The binder covered a largely hydrophobic, helical surface of an ArsR/SmtB family transcription factor from the Brucella/Ochrobactrum group. Aromatic and aliphatic side chains made up most of this surface, with charged ones scattered among them.

Target sequence: MIQNDIFKALSDPTRRTIFEKLASGSMNAVTLRQGMEISQPAMSQHLSVLRNAKLVREERQGRFVNYEVDPEGLALIAEWLAKYRAYWPARIDALKILLKDMDQ

Starting binder, a 66-residue minibinder with two helices: SEAEELLEEIEELNKLVQSLIKAAEKTSNPGKRISIIVDIYEIDVEKDELVDRILELAEEEAEESQ

Predicted structure:
Amino acid sequence: MIQNDIFKALSDPTRRTIFEKLASGSMNAVTLRQGMEISQPAMSQHLSVLRNAKLVREERQGRFVNYEVDPEGLALIAEWLAKYRAYWPARIDALKILLKDMDQ
Amino acid sequence: SEAEELLEEIEELNKLVQSLIKAAEKTSNPGKRISIIVDIYEIDVEKDELVDRILELAEEEAEESQ
């Protein structure tokens, strides 16, 4: 599931912090690291994970690279939520049937 | 029974998720909305673990019944 990659990327507290900073506005990796106690290679790896999950994208301005929230990732999250709301009522009903069969 | 108690817990978590969905729909801040949605996902993982435990209990009962 593509949605698994998104939630795995956001399960890390450092990557959630990065995403929240970018939700406030695009910025380059140097600015993003300010106030965070992580190395430049670690930041680069976190951004790669977020980019591969479609949560952030690069915005090139000449020679400079800024990062911003990727609308595709947000759309995939919304799609996941809509599908999952329909899924659970059916699953609960199946579990109730299972428990009735156990009593017999 | 333990299985019935676990199902009740799942139903309570579903109620919590519904309230979190409503909160996410009301927030305009994208970062805050995503944080709520991650919470929903983490609760969903917990619900899956509870389902797995119910299924384990059902399997144990079937083995005991021959």
């Amino acid at each position: 599931m593509i949605q698994n990659d998104i939630f795995k990327a956001l399960s890390d507290p450092t990557r959630r912090t990065i995403f929240e900073k970018l939700a406030s506005g695009s910025m380059n990796a140097v600015t993003l690291r300010q106030g965070m106690e992580i190395s430049q290679p670690a930041m680069s790896q976190h951004l790669s994970v977020l980019r591969n999950a479609k949560l952030v994208r690069e915005e090139r301005q000449g020679r400079f690279v800024n990062y911003e929230v990727d609308p595709e990732g947000l759309a995939l999250i919304a799609e996941w939520l809509a599908k999952y709301r329909a899924y659970w009522p059916a699953r609960i009903d199946a579990l109730k049937i299972l428990l009735k069969d156990m009593d017999q | 029974s333990e299985a019935e108690e676990l199902l009740e817990e799942i139903e309570e978590l579903n109620k919590l998720v519904q309230s979190l969905i409503k909160a996410a729909e009301k927030t305009s801040n994208p970062g805050k909305r995503i944080s709520i949605i991650v919470d929903i996902y983490e609760i969903d993982v917990e619900k899956d673990e509870l389902v797995d435990r119910i299924l384990e209990l059902a399997e144990e009962e079937a083995e005991e019944s021959q």

The binder's second helix ran from the target's F7, L10 and F19, past W80, Y84 and W88, to L95 and M102. Its first helix lay alongside, reaching the target's R85, I92, K96 and L99.

All structures here, and all gains, losses and ties, were computational estimates rather than measurements. Each design was built on and compared with the reference, the best sequence up to that point. Substituted residues are always the binder's, and the partners they touch are the target's.

## Design 1: positions 11, 25 and 38

E11->R/E25->H/V38->H replaced two glutamates that formed salt bridges with K96 and R85, and a valine that rested on L10. On this prediction, the combination made binding far weaker. No reliable pose emerged. Losing both bridges and putting an arginine near K96 may have contributed, but no single substitution could be blamed.

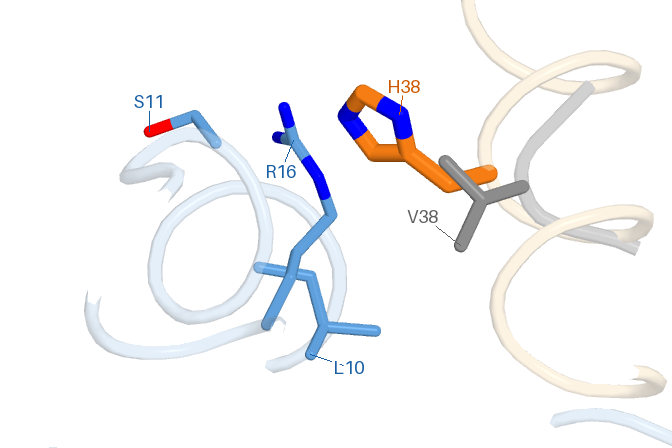
V38->H is shown near the target's L10, S11 and R16, with the old side chain gray, the new one orange and target residues blue. These views use one predicted model apiece and draw its polar contacts as dashes; only those that persist from model to model count as bonds in the text.

## Design 2: positions 3, 21 and 44

In A3->M/I21->E/D44->S, the alanine had grazed L99, the isoleucine had lain against R85, and the aspartate had touched Y84 and hydrogen-bonded to W88. With these substitutions, predicted binding went up, and this became the reference.

M3 reached L99 and M102, E21 formed a salt bridge with R85, and S44 sat against W80 and Y84. Elsewhere, the binder's S35 and D39 gained polar contacts with the target's R16. A longer hydrophobic side chain, a complementary charge and one fewer carboxylate among aromatic rings were all plausible benefits, though their shares were unknown.

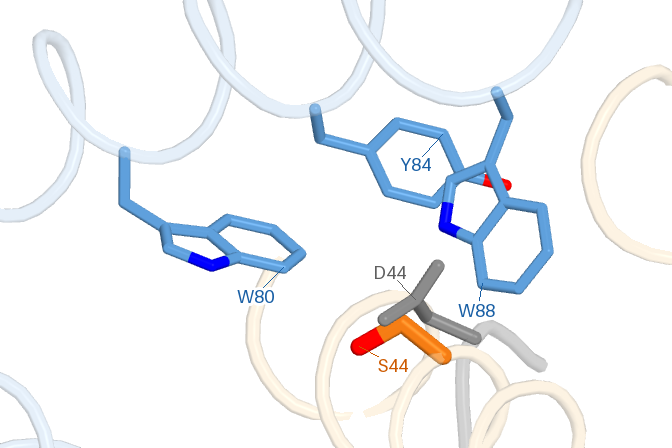
D44->S is shown with the target's W80, Y84 and W88.

## Design 3: position 58

A58->V enlarged a second-helix alanine that touched M102. The computed affinity about equalled that of the reference, so alanine stayed. Valine reached L98 as well, but the added contact brought no evident benefit.

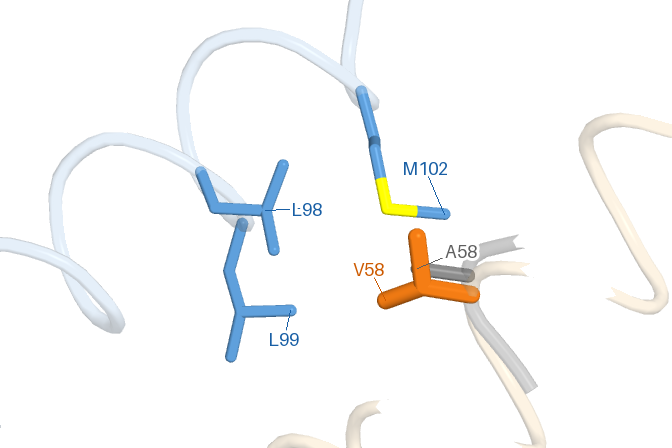
A58->V is shown with the target's L98, L99 and M102.

## Design 4: position 32

K32->R exchanged one positive side chain for another where the lysine only brushed E20. Under this substitution, predicted affinity held roughly steady, and lysine was retained. The arginine found no lasting partner, suggesting that this position contributed little.

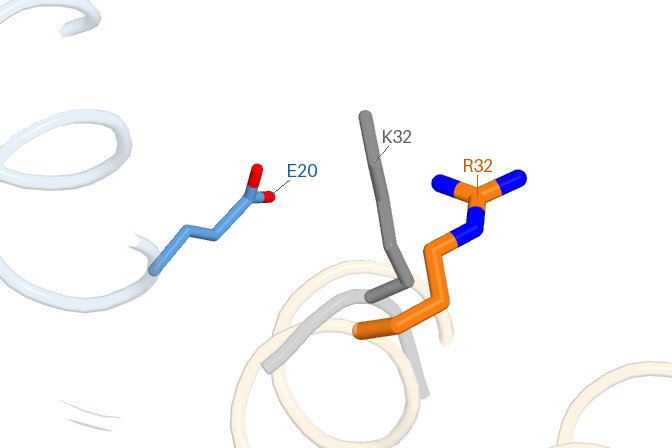
K32->R is shown with the target's E20.

## Design 5: positions 21, 31, 48 and 55

E21->V/G31->V/D48->F/L55->I altered both helices. E21 had paired with R85, while D48 had touched W88 and paired with R91. G31 had been in slight contact with E20 and A23, as had L55 with L95 and L98. The prediction was for much weaker binding, with no dependable pose. Removing two salt bridges or crowding the space beside the glycine could have been responsible.

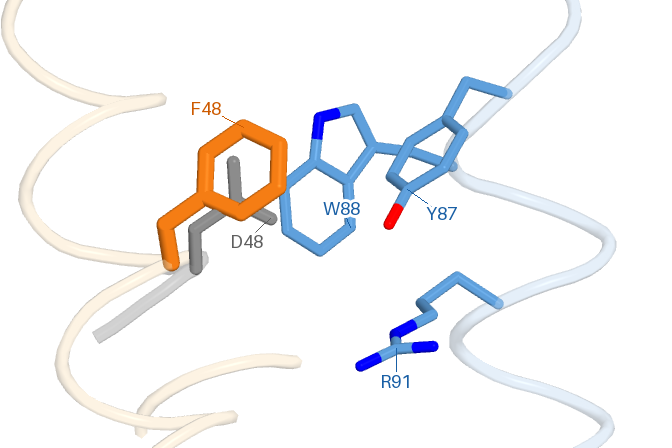
D48->F is shown with the target's Y87, W88 and R91.

## Design 6: position 51

V51->S put a small polar residue in place of a second-helix valine that lay against W88 and L95. When this substitution was made, modelled binding went up, and the design became the reference.

S51 hydrogen-bonded to R91, while the binder's D48 lost its salt bridge to that arginine and its packing against W88. Because the substitution came alone, the gain belonged to it. A hydroxyl probably suited this spot, where hydrophobic surface met a charged group, better than a methyl did.

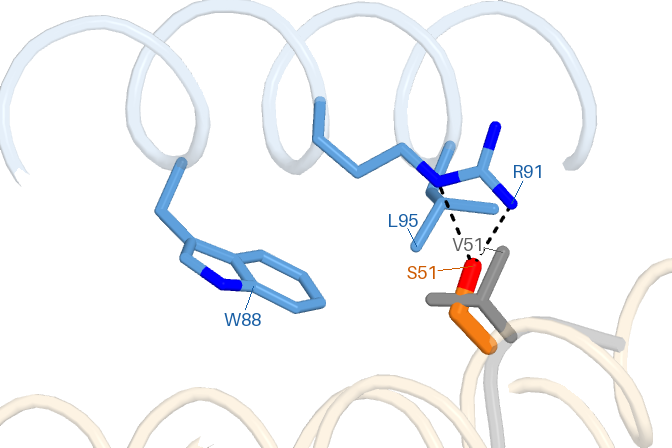
V51->S is shown with the target's W88, R91 and L95.

## Design 7: positions 3, 14 and 21

M3->I/N14->F/E21->L changed the first helix, where M3 had covered L99 and M102, N14 had skimmed Y84 and I92, and E21 had paired with R85. The predicted affinity trailed far behind that of the reference. Without a credible pose, the cause stayed open, although a phenyl ring may have been too large for position 14.

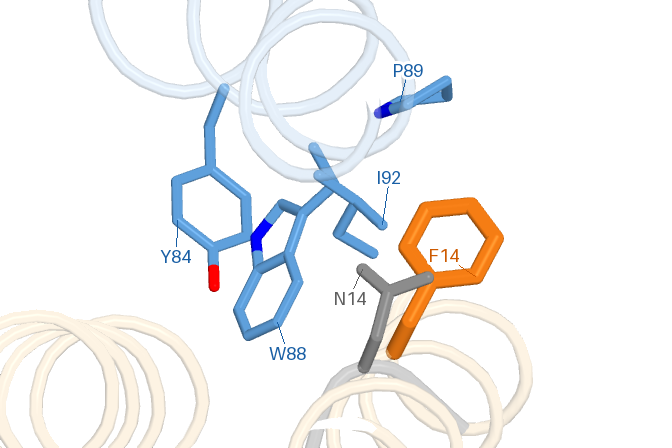
N14->F is shown with the target's Y84, W88, P89 and I92.

## Design 8: position 42

E42->M replaced a second-helix glutamate that formed a salt bridge with R16. Under this substitution, computed affinity fell sharply, and the binder could not be placed with confidence. Methionine cannot pair with arginine, so the lost charge may have mattered in this reference, but there was no trustworthy structure to confirm it.

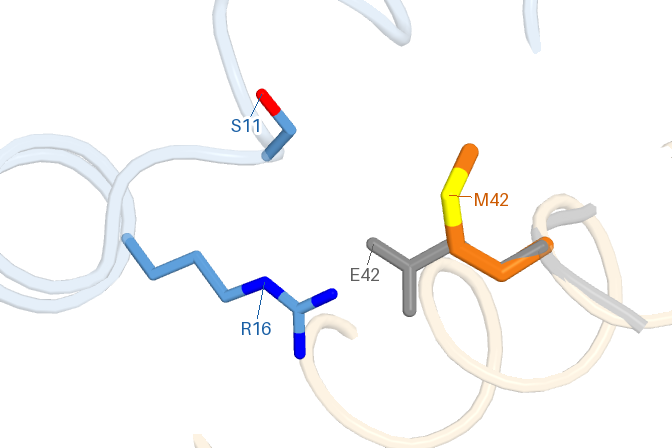
E42->M is shown with the target's S11 and R16, the variant laid onto the earlier design's pose.

## Design 9: position 7

L7->V shortened a first-helix leucine that rested on L95, K96 and L99. On this prediction, the substitution made binding weaker. Valine kept K96 and L99 but no longer reached L95, and new contacts elsewhere did not make up the difference. Leucine's reach probably mattered, as may its greater preference for helices.

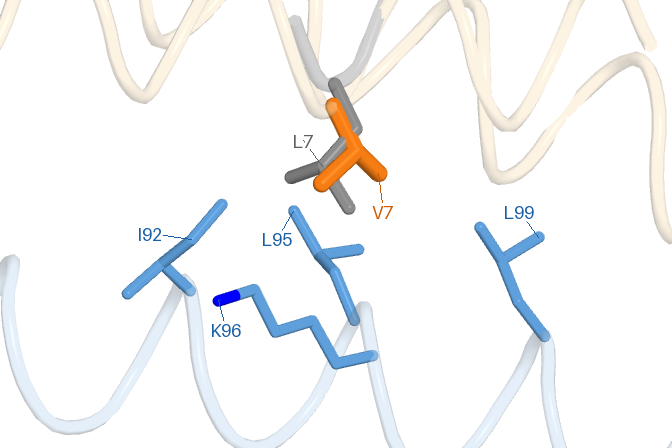
L7->V is shown with the target's I92, L95, K96 and L99.

## Design 10: positions 4, 11, 17 and 38

Before E4->K/E11->M/V17->T/V38->Y, E4 had touched L99 while sitting near the like-charged D103, and E11 had paired with K96. V17 had lain against Y84, and V38 against F7, L10 and R16. With all four made, predicted binding went up, and this became the reference.

Y38 kept the valine's partners and added S11, and M11 lay along K96. K4 hardly touched L99, and T17 had no stable contact. Better coverage by tyrosine and relief of repulsion near D103 were both possible causes, though neither was isolated. The binder's D39 and E42 both lost their salt bridges to R16, so a missing bridge alone was an incomplete explanation for design 8.

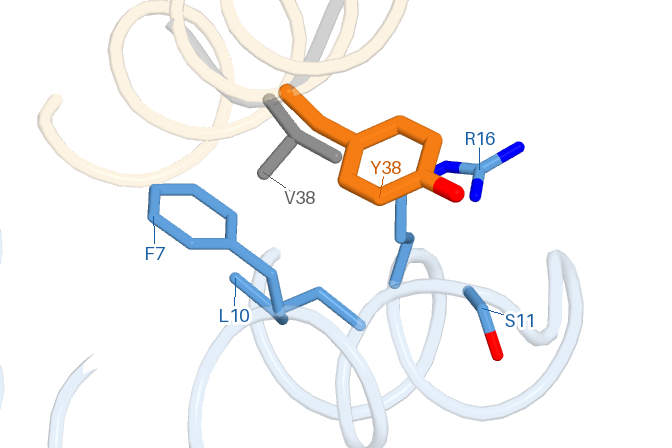
V38->Y is shown with the target's F7, L10, S11 and R16.

## Design 11: position 34

I34->W enlarged a second-helix residue nestled among L10, F19, L74 and I77. The affinity predicted for it fell far short of the reference's. Tryptophan still touched F19, L74 and I77 but lost L10. The rigid indole was probably too bulky to settle into this hydrophobic site.

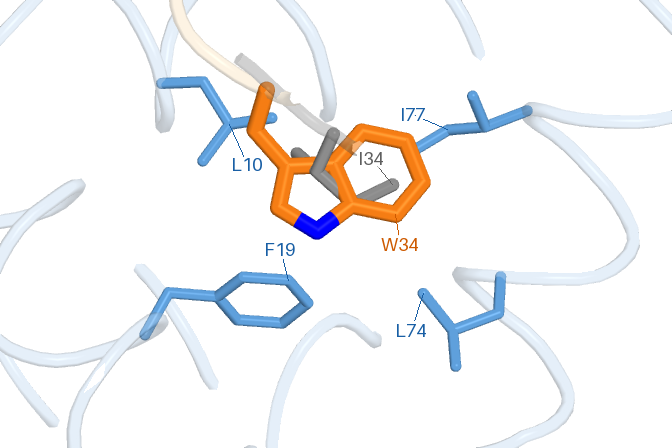
I34->W is shown with the target's L10, F19, L74 and I77.

## Design 12: positions 21, 30 and 39

In E21->I/P30->T/D39->E, E21 had both lain against R85 and paired with it, P30 had grazed F19 and A23, and D39 had lacked a regular partner. Under these substitutions, modelled affinity barely moved, and the reference stood. I21 touched L81 and R85, T30 touched A23 and L74, and E39 remained unengaged. The new packing may have offset the lost salt bridge, which was evidently dispensable in this combination.

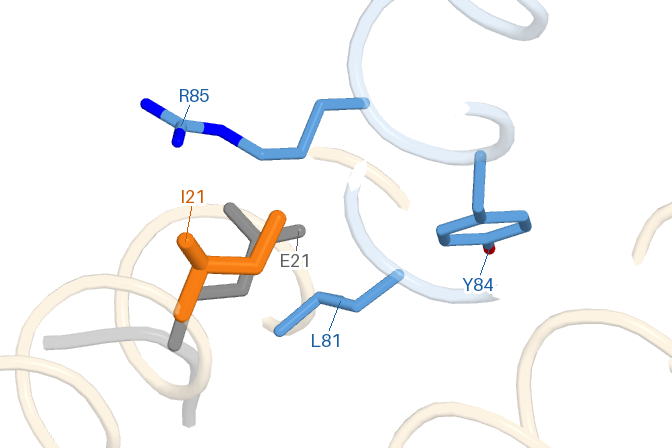
E21->I is shown with the target's L81, Y84 and R85.

## Design 13: positions 21, 30, 47 and 52

E21->K/P30->V/K47->H/D52->E changed residues that had paired with R85, brushed F19 and A23, rested on W88 and paired with R91, respectively. The prediction was for far weaker binding, and no convincing pose was found. A lysine facing R85 would be expected to repel it, but the other substitutions could also have contributed.

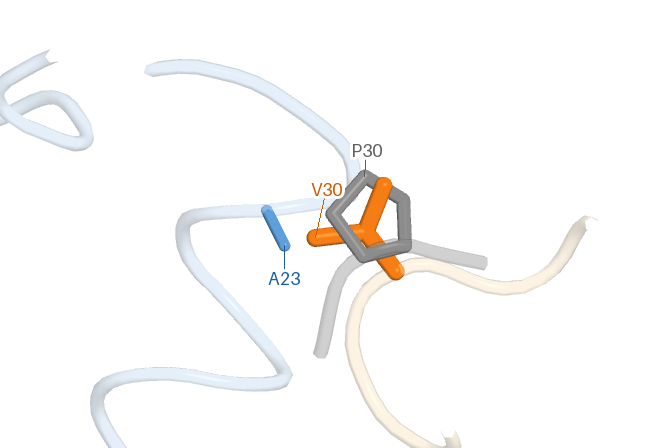
P30->V is shown with the target's A23, the variant laid onto the earlier design's pose.

## Design 14: positions 25, 35 and 61

E25->L/S35->L/E61->D replaced a glutamate paired with R85, a serine hydrogen-bonded to E20 and a glutamate touching M102. With these made, computed binding stayed about where it was, and none was kept. L25 had no consistent partner, L35 spread across R16, F19 and E20, and D61 still touched M102. Added packing may have balanced the lost polar contacts.

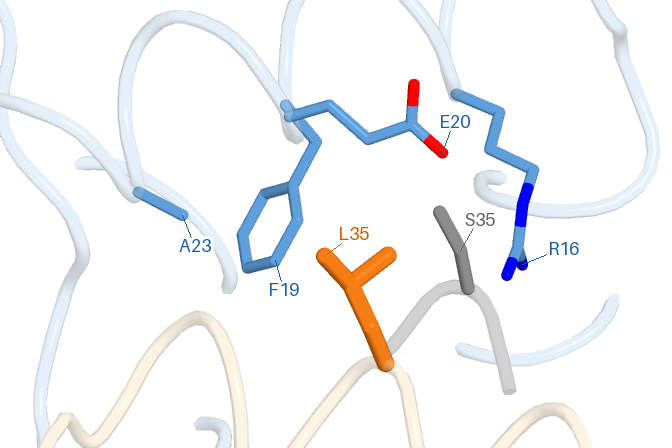
S35->L is shown with the target's R16, F19, E20 and A23.

## Design 15: positions 7, 30, 40 and 47

Before L7->W/P30->L/I40->W/K47->I, L7 had rested on L95, K96 and L99, and P30 had skimmed F19 and A23. I40 had lain against W80 and L81, and K47 against W88. The predicted affinity of the combination was far below that of the reference.

W7 added I92, W40 added Y84, L30 touched A23 and L74, and I47 kept W88. However, the binder's I10 lost W88 and I92, and its M11 lost K96. The larger residues may have propped part of the first helix away from the target.

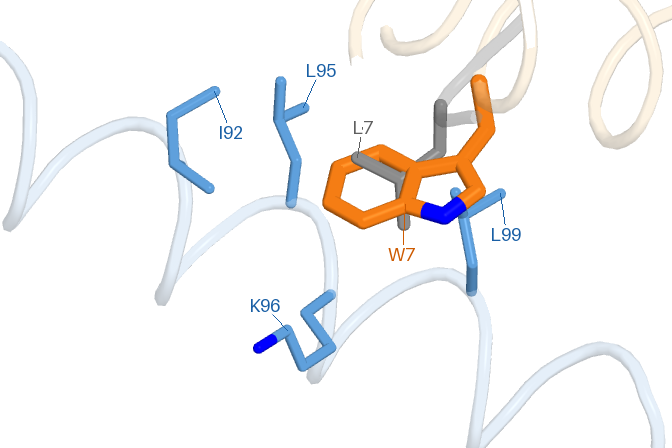
L7->W is shown with the target's I92, L95, K96 and L99.

## Design 16: position 18

Q18->E added a charge at a first-helix position with no persistent target contact. Under this substitution, predicted affinity held about steady, and glutamine stayed. The glutamate also lacked a partner, which probably explained the tie.

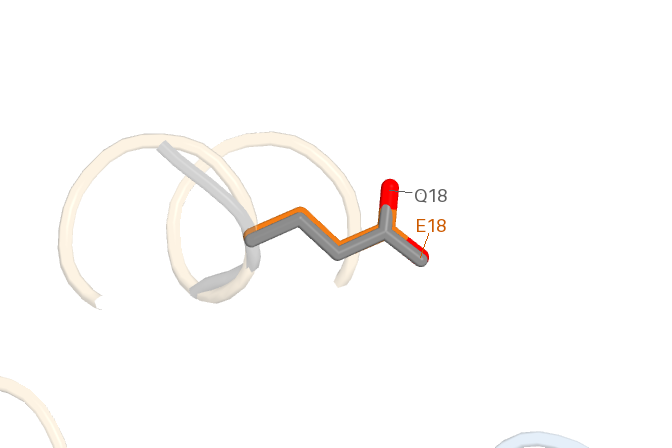
Q18->E is shown, with no target residue close enough to be drawn.

## Design 17: position 34

I34->V trimmed the isoleucine seated among L10, F19, L74 and I77. On this prediction, the substitution left binding essentially unchanged, so isoleucine remained. Valine gave up L74 but held the other partners. Taken with design 11, this suggested that the site tolerated a little less bulk far better than much more.

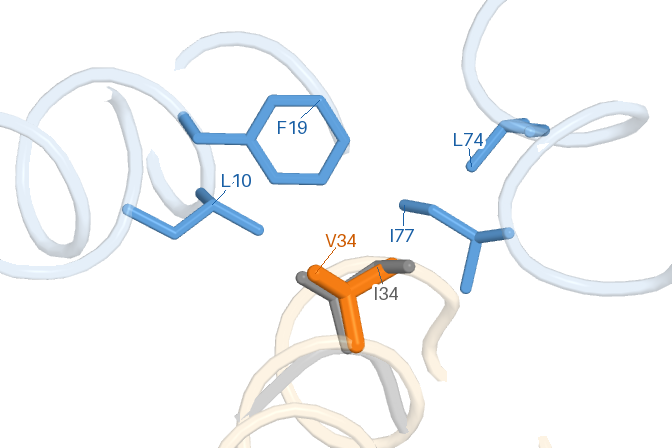
I34->V is shown with the target's L10, F19, L74 and I77.

## Design 18: position 52

D52->E lengthened a second-helix aspartate that formed a salt bridge with R91. When this was made, modelled binding stayed much the same, and aspartate was kept. The glutamate made no sustained contact, so the bridge appeared to be worth little, perhaps because water competed for both charges.

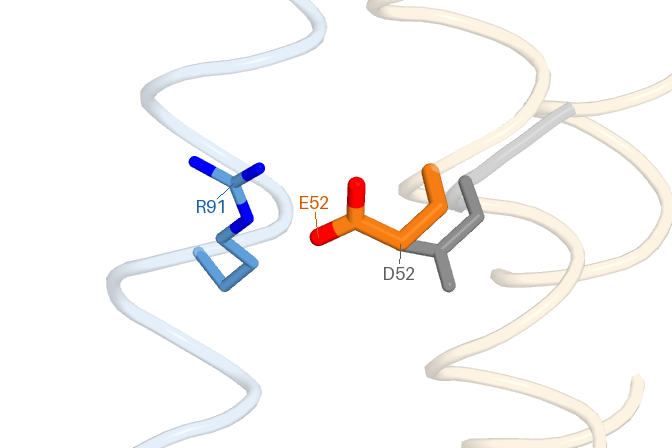
D52->E is shown with the target's R91.

## Design 19: positions 3, 44, 48 and 55

In M3->L/S44->A/D48->N/L55->Y, M3 had covered L99 and M102, and S44 had sat against W80 and Y84. D48 had only brushed Y87 and W88, and L55 had only brushed R91, L95 and L98. The computed affinity trailed that of the reference. The first three replacements kept the same partners, and Y55 settled against L95 and L98, so the contacts did not explain the decline.

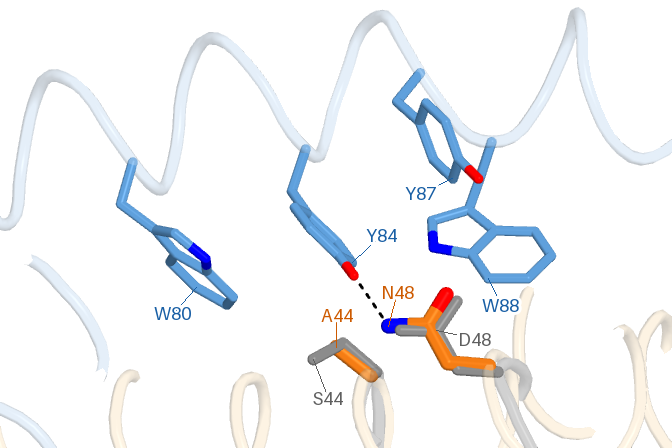
S44->A/D48->N is shown with the target's W80, Y84, Y87 and W88.

## The resulting binder

Design 10 was the best overall, carrying A3->M/E4->K/E11->M/V17->T/I21->E/V38->Y/D44->S/V51->S from designs 2, 6 and 10. It had a confidently modelled interface and was predicted to bind far better than the starting sequence.

Final sequence: SEMKELLEEIMELNKLTQSLEKAAEKTSNPGKRISIIYDIYEISVEKDELSDRILELAEEEAEESQ

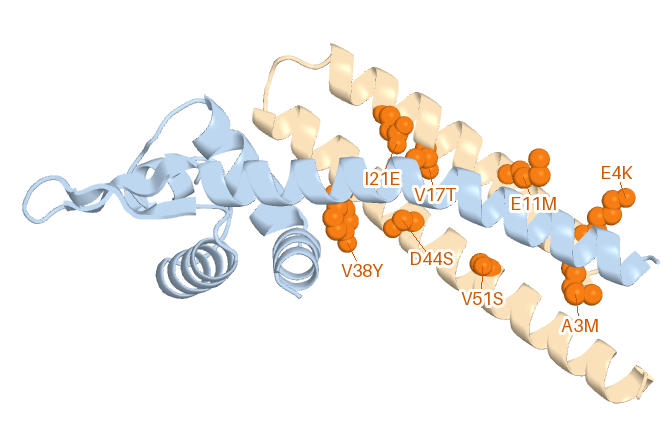
The whole final complex is shown, target pale blue and binder pale orange, with side chains that differ from the start as orange spheres.

The predictions favored hydrophobic side chains of fitting size along this surface. Binder position 34 suited isoleucine or valine against the target's L10, F19 and I77, and position 7 suited leucine against L95, K96 and L99. Between these sites, the binder's I37, I40 and Y41 covered the target's F7, I77, W80 and L81, although their individual worth was never tested. The binder's M3, M11, Y38 and small, uncharged S44 were favored only as members of groups.

Among polar choices, the clearest predicted gain came from serine at binder position 51, hydrogen-bonded to the target's R91. Glutamates at 21 and 25 complemented the target's R85, yet each could be replaced in one combination without a net cost, and the bridge from position 52 mattered little. Glutamate at 42 was worth keeping, since methionine there was strongly disfavored in the one background tested.

The predictions argued against tryptophan at 34 and valine at 7. Less certainly, they also disfavored positive charge facing the target's R85, stripping several acidic residues together, and adding several bulky side chains at once.